# Design review: a nanobody against a CHRD domain-containing protein

A glutamine on a β-strand marks this site on the CHRD domain-containing protein from a Chloroflexota bacterium. The starting nanobody reaches it from CDR1 and lays CDR3 along the strand that carries it.

Target sequence: MVQAHQLASTVQVLSSQPPSVIIQFPLFPSGVKQAFPQATGVVTIIQGNPAVSLFDSVTVDVSHMPPDTTFTIFFIELANKPFGHVEYVADLHTRDDGSGEASFQAITLVAFAADNRTPTTSQDQSGEASGIQLEHMGMWFSSLQDAQKVLNDTTLKGTIFDGGNPPLHAGPQAMTDGQTAPVF

Starting nanobody: QVQLQESGGGLVQAGGSLRLSCAASGGDSSLNTMGWFRQAPGKEREFVAASERYSGRTYYADSVRGRFTISRDNAKNTVYLEMNSLKPEDTAVYYCAAVRSLRVVINNPSSYDFWGQGTQVTVSS

Structure prediction before any mutation:
Amino acid sequence: MVQAHQLASTVQVLSSQPPSVIIQFPLFPSGVKQAFPQATGVVTIIQGNPAVSLFDSVTVDVSHMPPDTTFTIFFIELANKPFGHVEYVADLHTRDDGSGEASFQAITLVAFAADNRTPTTSQDQSGEASGIQLEHMGMWFSSLQDAQKVLNDTTLKGTIFDGGNPPLHAGPQAMTDGQTAPVF
Amino acid sequence: QVQLQESGGGLVQAGGSLRLSCAASGGDSSLNTMGWFRQAPGKEREFVAASERYSGRTYYADSVRGRFTISRDNAKNTVYLEMNSLKPEDTAVYYCAAVRSLRVVINNPSSYDFWGQGTQVTVSS
């Protein structure tokens, strides 16, 4: 069909190819669990067709979060503290009712960082610069001060990610993907 | 326990419209994603549309985007598929599917735990 080659029809032409994979997984409360135990999040990834686009579409939807608060979304190497290498991907701002959303594009299949402190099988130390896959996701308070105020806890400490040079910083973690295995 | 019942299928002329319904019995508000798949004779079951309860987001196969609309009535535990501008290639058995988990590949039938019996949609040329 000739019209199948129009820009709007590019999506329709792609429908004659394998469909994009639509992956969904939850986020669970971590640092907000005590004060906001009902906090929930859902991540959806629409994986792009590499022949047409290098980018995947990612959405994060949250509810019952601390209201009117800014969070930072990172892809992370390690599911647990101190998380290793990270990549900043988006901010998320919650409304007065604790709901919020973020949408961004990322390359989820090839998200890599430099080798970290502890090599794995995929991080051959023989001089291969294969990088480290960032296969987990989480949300952090954008600042320690906001977290201390919102959670009414001045003893909270921020996050220093132990990958990279210089290390990245954030407030405490708010939400986690809750997995030790890759989520994507 | 969870049972899905489709209705609204039938015969329609090309360019016409149909509205499918899928009611979930068992009263389980924990159903996260409800959606529709279809299977034409001799073909694999393919994704049509899904509605995610938590975010309210909807997803469509490219072949139906702009022609089909999925909606959900949480009070009735029912999902609807409004099909417009129907084409002969839309002819298939349409299956309702549902899953509780938030960990799902939305457009993969293997991710869904509950299935209806199917309703036939036939679009004549």
């Amino acid at each position: 069909m000739v019209q199948a080659h129009q820009l709007a029809s590019t999506v329709q032409v792609l429908s004659s190819q394998p469909p994009s994979v639509i992956i969904q997984f939850p986020l669970f409360p971590s640092g907000v669990k005590q004060a906001f135990p009902q906090a929930t999040g859902v991540v959806t990834i629409i994986q792009g067709n590499p022949a047409v686009s290098l980018f995947d579409s990612v959405t994060v939807d949250v509810s019952h979060m601390p209201p009117d608060t800014t969070f930072t979304i990172f892809f992370i190497e390690l599911a647990n503290k101190p998380f290793g290498h990270v990549e900043y991907v988006a901010d998320l701002h919650t409304r007065d009712d604790g709901s919020g959303e973020a949408s961004f594009q990322a390359i989820t299949l090839v998200a890599f960082a430099a080798d970290n402190r502890t090599p794995t099988t995929s991080q051959d130390q023989s001089g291969e610069a294969s990088g480290i896959q960032l296969e987990h996701m989480g949300m952090w308070f954008s600042s320690l001060q906001d977290a201390q105020k919102v959670l009414n806890d001045t003893t909270l400490k921020g996050t220093i990610f132990d990958g990279g040079n210089p290390p990245l910083h954030a407030g405490p973690q708010a939400m986690t993907d809750g997995q030790t295995a890759p989520v994507f | 326990q969870v049972q899905l019942q489709e209705s609204g299928g039938g015969l329609v002329q090309a360019g016409g419209s149909l509205r499918l319904s899928c009611a979930a019995s068992g009263g389980d508000s924990s159903l996260n994603t409800m959606g529709w798949f279809r299977q034409a004779p001799g073909k694999e079951r393919e994704f049509v549309a899904a509605s995610e309860r938590y975010s309210g987001r909807t997803y469509y196969a490219d072949s139906v985007r702009g022609r089909f609309t999925i909606s959900r009535d949480n009070a009735k535990n029912t999902v609807y598929l409004e099909m417009n501008s129907l084409k002969p290639e839309d002819t298939a058995v349409y299956y309702c599917a549902a899953v509780r988990s938030l960990r799902v590949v939305i457009n993969n039938p293997s991710s869904y735990d509950f299935w209806g019996q199917g309703t036939q949609v036939t679009v004549s040329s």

Numbering is sequential along each chain and follows no antibody scheme. The glutamine is target Q24, and binder L102, V104 and I106 pair backbone to backbone with target F25, Q24 and I22, respectively. CDR2 covers target V42, T44, T59 and D61. Every structure here is computed, and every statement about binding is a prediction from a modeled interface rather than a measurement.

## R103G

This CDR3 substitution is predicted to make the nanobody bind far worse than the starting design. Binder R103 rests against target Q179, whereas the glycine design has no reliable placement on the target. Glycine may make the backbone too flexible between two residues that pair with the target strand. The starting design remains the running best.

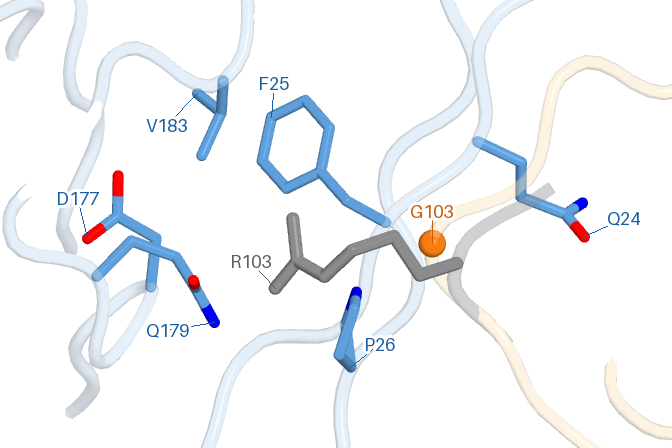
R103G near target Q24, F25, P26 and Q179, with the old side chain gray, the new one orange and target residues blue. Throughout, dashed lines are the polar contacts of just the one model drawn; the discussion ignores those that don't recur across predictions.

## S55T

With S55T adopted in CDR2, the target is expected to be held more tightly. Serine contacts target D61, while threonine keeps that contact and also reaches target V42. Neighboring binder Y54 gains hydrogen bonds to target S63 and the backbone of target T40. The added methyl group plausibly settles the loop against the nonpolar valine. S55T is carried forward.

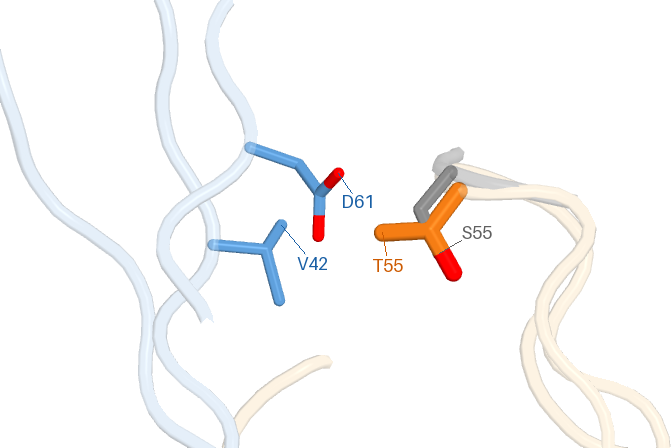
S55T beside target V42 and D61.

## L102V

If L102V is applied to CDR3, predicted binding goes down. Leucine lies against target P26 and V42. Valine keeps the P26 contact and the backbone bond to target F25 but loses V42, and binder Y54 loses its hydrogen bonds to target T40 and S63. The shorter side chain apparently cannot span this nonpolar patch, so leucine stays.

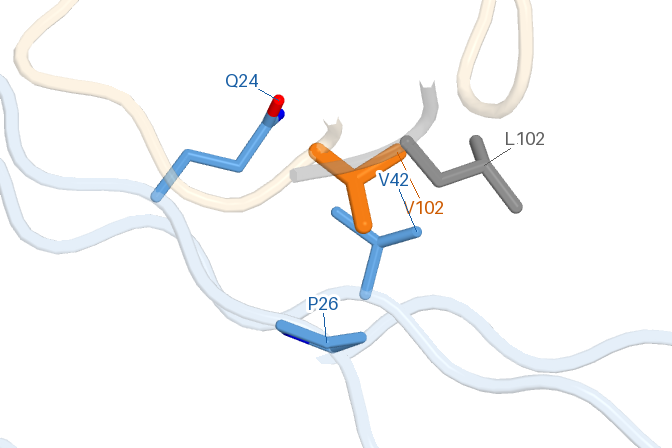
L102V with target Q24, P26 and V42.

## I106T

All told, the I106T design is modeled to bind far more weakly. In CDR3, isoleucine bonds to the backbone of target I22 and sets its side chain against target I22 and Q24. With threonine, no dependable complex emerges. A smaller, polar side chain probably covers this surface poorly, and the substitution is dropped.

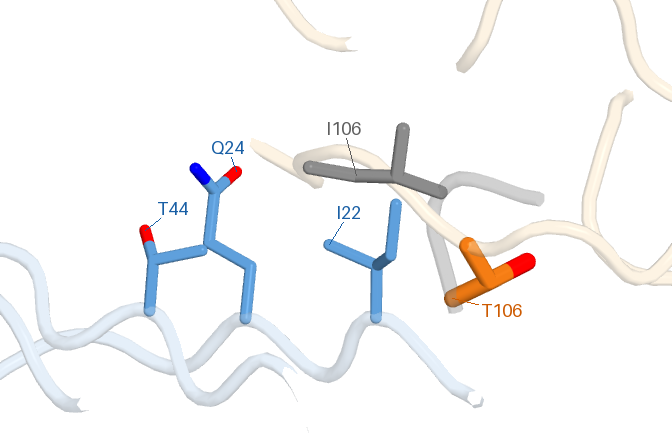
I106T overlaid on the earlier design's pose, with target I22, Q24 and T44.

## L102F

Versus the running best, L102F is predicted to be a much weaker binder. Leucine fits against target P26 and V42, but the phenylalanine design has no trustworthy placement. Taken with the valine result, this suggests that hydrophobicity alone is insufficient: a rigid ring may be too bulky to let the backbones pair. Leucine is retained.

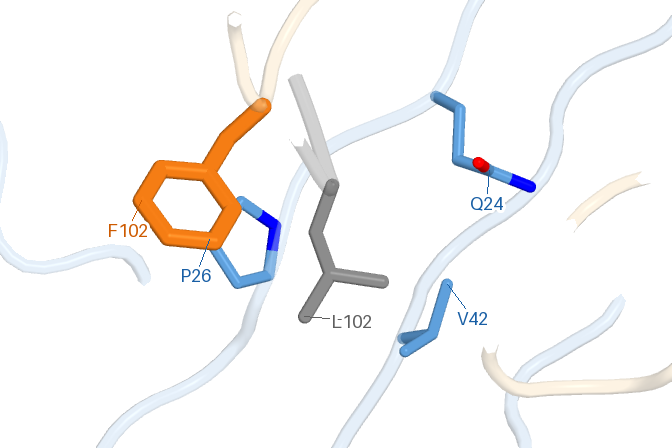
L102F among target Q24, P26 and V42.

## N107K

The computed change in binding for N107K is a large decrease. This CDR3 asparagine hydrogen-bonds to the backbone of target S20 and I22 and contacts target V21 and I22. The lysine design cannot be positioned with confidence. A short amide both donates and accepts hydrogen bonds, a role that a long, charged donor probably cannot fill. Asparagine stays.

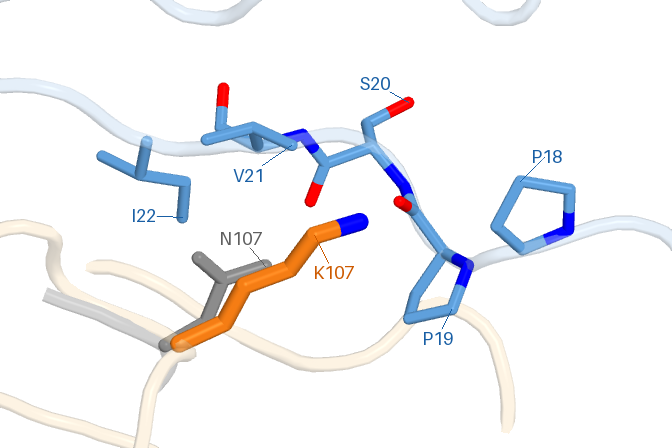
N107K superimposed on the earlier design's pose, near target S20, V21 and I22.

## V104I

V104I makes the nanobody bind better, according to the prediction. At this CDR3 position, both residues form a backbone hydrogen bond with target Q24 and lie against it, so the contacts do not explain the gain. Isoleucine may add a little useful bulk while preserving the β-branching that suits a strand. V104I joins S55T in the running best.

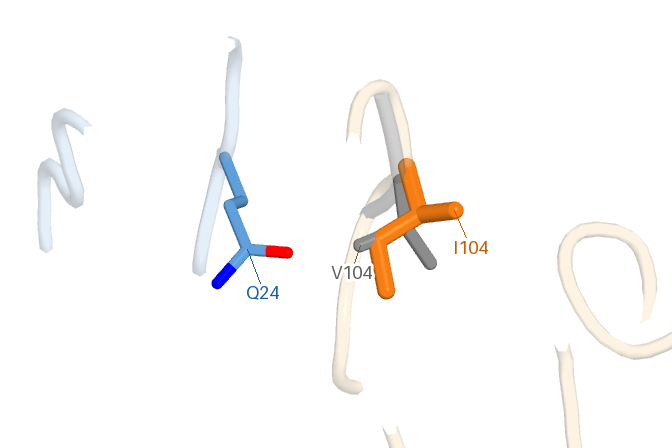
V104I next to target Q24.

## V105I

Should V105I be adopted, the target is expected to be held about as tightly as before. Valine and isoleucine alike only graze target V21 and I22 from this CDR3 position, so the extra carbon seems to find little to cover. The running best keeps valine.

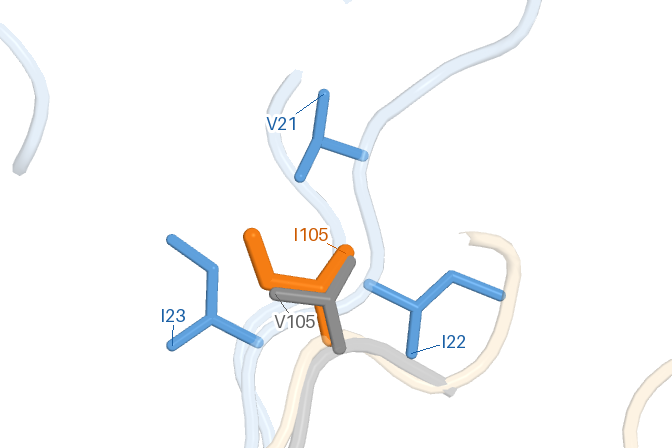
V105I alongside target V21, I22 and I23.

## Y59G

When Y59G is applied to CDR2, modeled binding falls steeply. Tyrosine lies across target I22, T44 and I46, and without it the nanobody finds no convincing position. The broad ring likely shields this largely nonpolar surface, although glycine may also loosen the binder's own backbone. Tyrosine is kept.

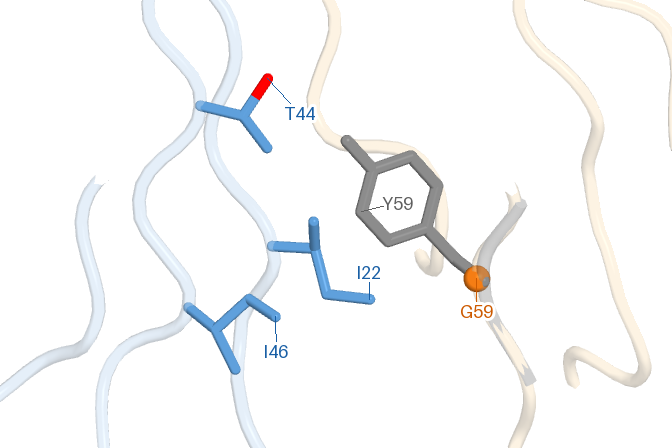
Y59G laid onto the earlier design's pose, with target I22, T44 and I46.

## E52V

Overall, the E52V design is predicted to bind more strongly. The CDR2 glutamate presses against target Q24, which valine only brushes. Contacts around that glutamine rearrange: the backbone of binder L102 gains a hydrogen bond to it, binder N32 loses one, and binder I104 loses its packing there while keeping its backbone bond.

Removing a charged group from beside the glutamine may let it settle against CDR3, an apparent benefit even though other contacts disappear. E52V is carried forward with S55T and V104I.

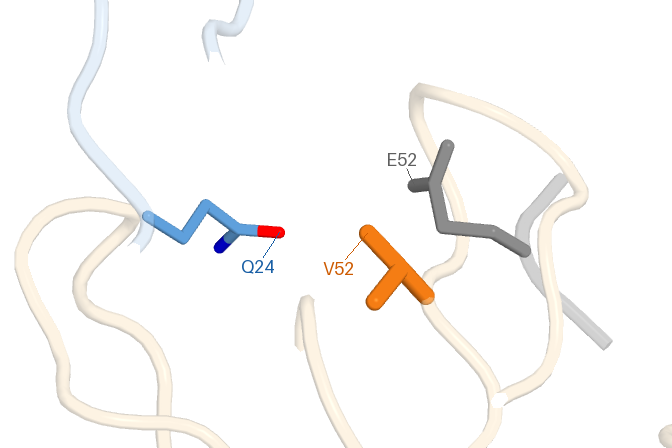
E52V beside target Q24.

## R103V

Compared with the running best, R103V is expected to be by far the weaker binder. Binder R103 now contacts target F25, P26 and N116, while the valine design yields no credible arrangement. Lost contacts could contribute, but branching close to the backbone may instead crowd the paired strands. Arginine stays.

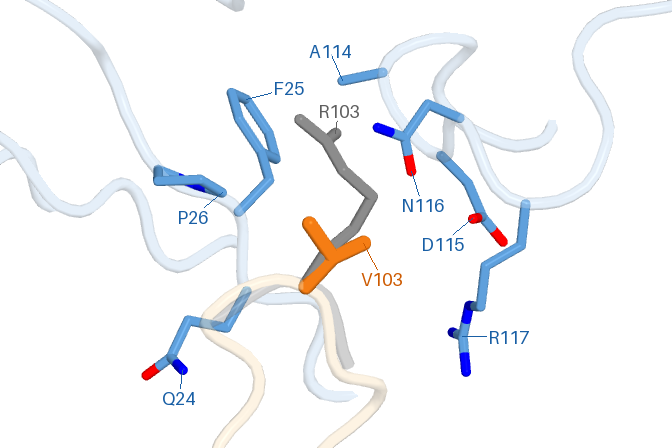
R103V overlaid on the earlier design's pose, near target F25, P26 and N116.

## R103Q

The predicted change in binding for R103Q is essentially none. Glutamine gives up arginine's packing against target F25, P26 and N116 and only skims target Q24, F25, P26 and Q179. Binder Y54 gains hydrogen bonds to the backbone of target T40 and S63, which may compensate. The positive charge appears dispensable, but the running best is unchanged.

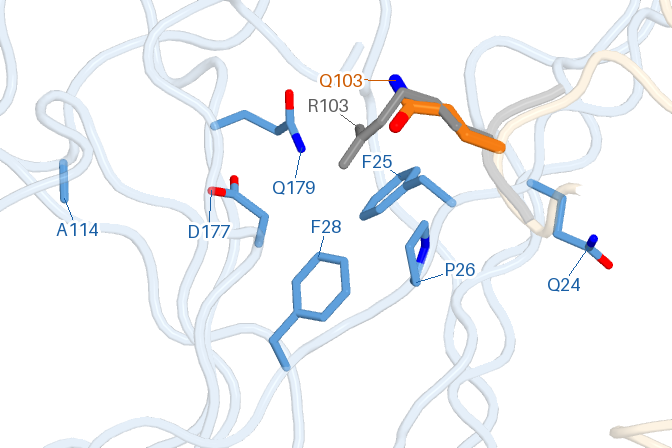
R103Q with target Q24, F25, P26 and Q179.

## R103S

R103S leaves the nanobody's modeled binding about the same. Serine makes only glancing contact with target Q24, F25 and P26, so arginine's more extensive packing seems unnecessary. Arginine, glutamine and serine are all polar and lack β-branching. This suggests that glycine and valine suffer from their flexibility, shape or lack of polarity more than from short reach. Arginine is retained.

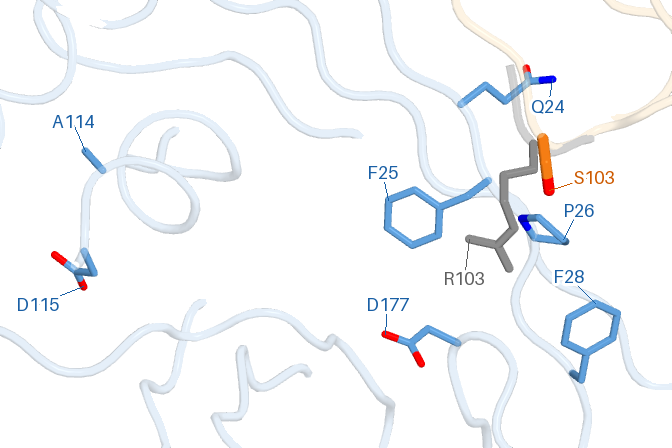
R103S near target Q24, F25 and P26.

## L102T

With L102T in place, the target is predicted to be held more weakly. Leucine hydrogen-bonds through its backbone to target Q24 and F25 and covers target P26 and V42. Threonine is left in faint contact with target Q24, F25 and P26, and the nanobody shifts.

Binder T33 gains a hydrogen bond to target Q24, and binder V52 moves against the same residue. Binder R103 leaves target P26 and bonds to the backbone of target V183. These new contacts apparently do not replace leucine's nonpolar fit and backbone pairing, so the substitution is dropped.

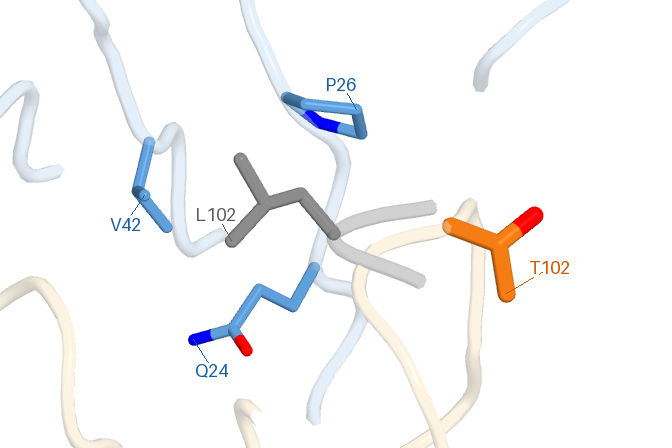
L102T with target Q24, P26 and V42.

## I106W

If I106W is applied, computed binding drops sharply. Isoleucine sits against target I22 and Q24, whereas the tryptophan design has no well-defined bound position. The large indole probably cannot fit while the binder backbone stays close enough to bond with target I22. Isoleucine stays.

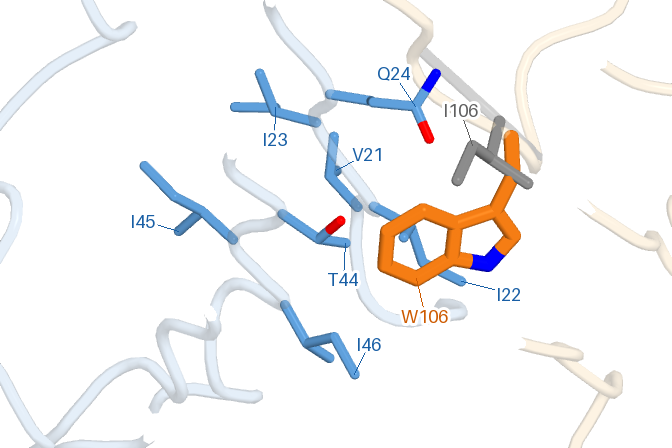
I106W superimposed on the earlier design's pose, with target I22, Q24, T44 and I46.

## I106Y

On the whole, the I106Y design is predicted to bind far more weakly. No reliable interface replaces the one in which isoleucine meets target I22 and Q24. Since threonine, tryptophan and tyrosine all fare badly, the position seems to require a medium-sized aliphatic side chain. The substitution is not kept.

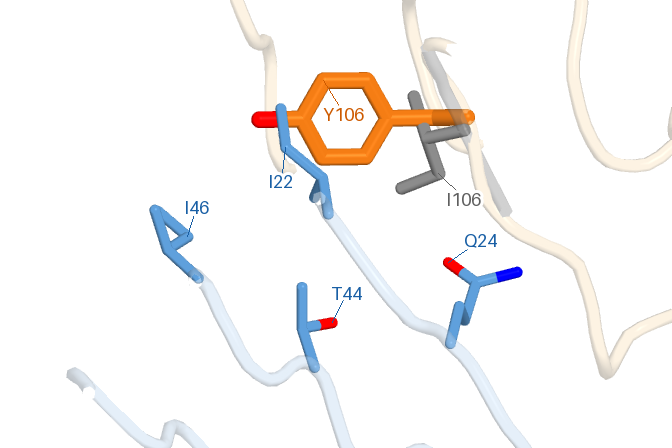
I106Y laid onto the earlier design's pose, beside target I22, Q24, T44 and I46.

## E52V, S55T and V104I together

The best design overall carries these three substitutions and is predicted to bind far better than the starting nanobody, with a confidently modeled interface.

Final nanobody: QVQLQESGGGLVQAGGSLRLSCAASGGDSSLNTMGWFRQAPGKEREFVAASVRYTGRTYYADSVRGRFTISRDNAKNTVYLEMNSLKPEDTAVYYCAAVRSLRIVINNPSSYDFWGQGTQVTVSS

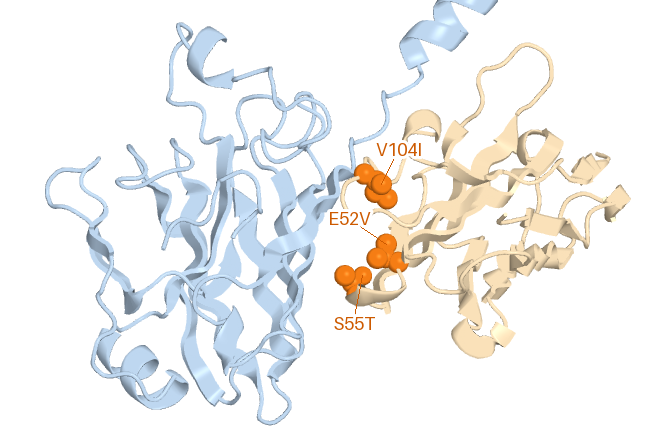
The whole final complex, with the target pale blue, the binder pale orange and the E52V, S55T and V104I side chains as orange spheres.

## What this target wants from a binder

The predictions favor a CDR3 whose positions 102, 104 and 106 pair with the target backbone between I22 and F25. On the binder, they prefer leucine at 102 to span target P26 and V42, isoleucine at 104 opposite target Q24, and isoleucine at 106 against target I22 and Q24. Asparagine at 107 adds hydrogen bonds to the backbone of target S20 and I22.

In CDR2, they favor tyrosine at 59 over target I22, T44 and I46, threonine at 55 against target V42 and D61, and valine over glutamate at 52. Binder R57 keeps a salt bridge with target D61, although no substitution tests its importance.

Binder position 105 tolerates isoleucine, and 103 tolerates glutamine or serine, without predicted gain. The predictions argue against glycine at 59, glycine or valine at 103, lysine at 107, and either smaller or aromatic replacements at 102 and 106.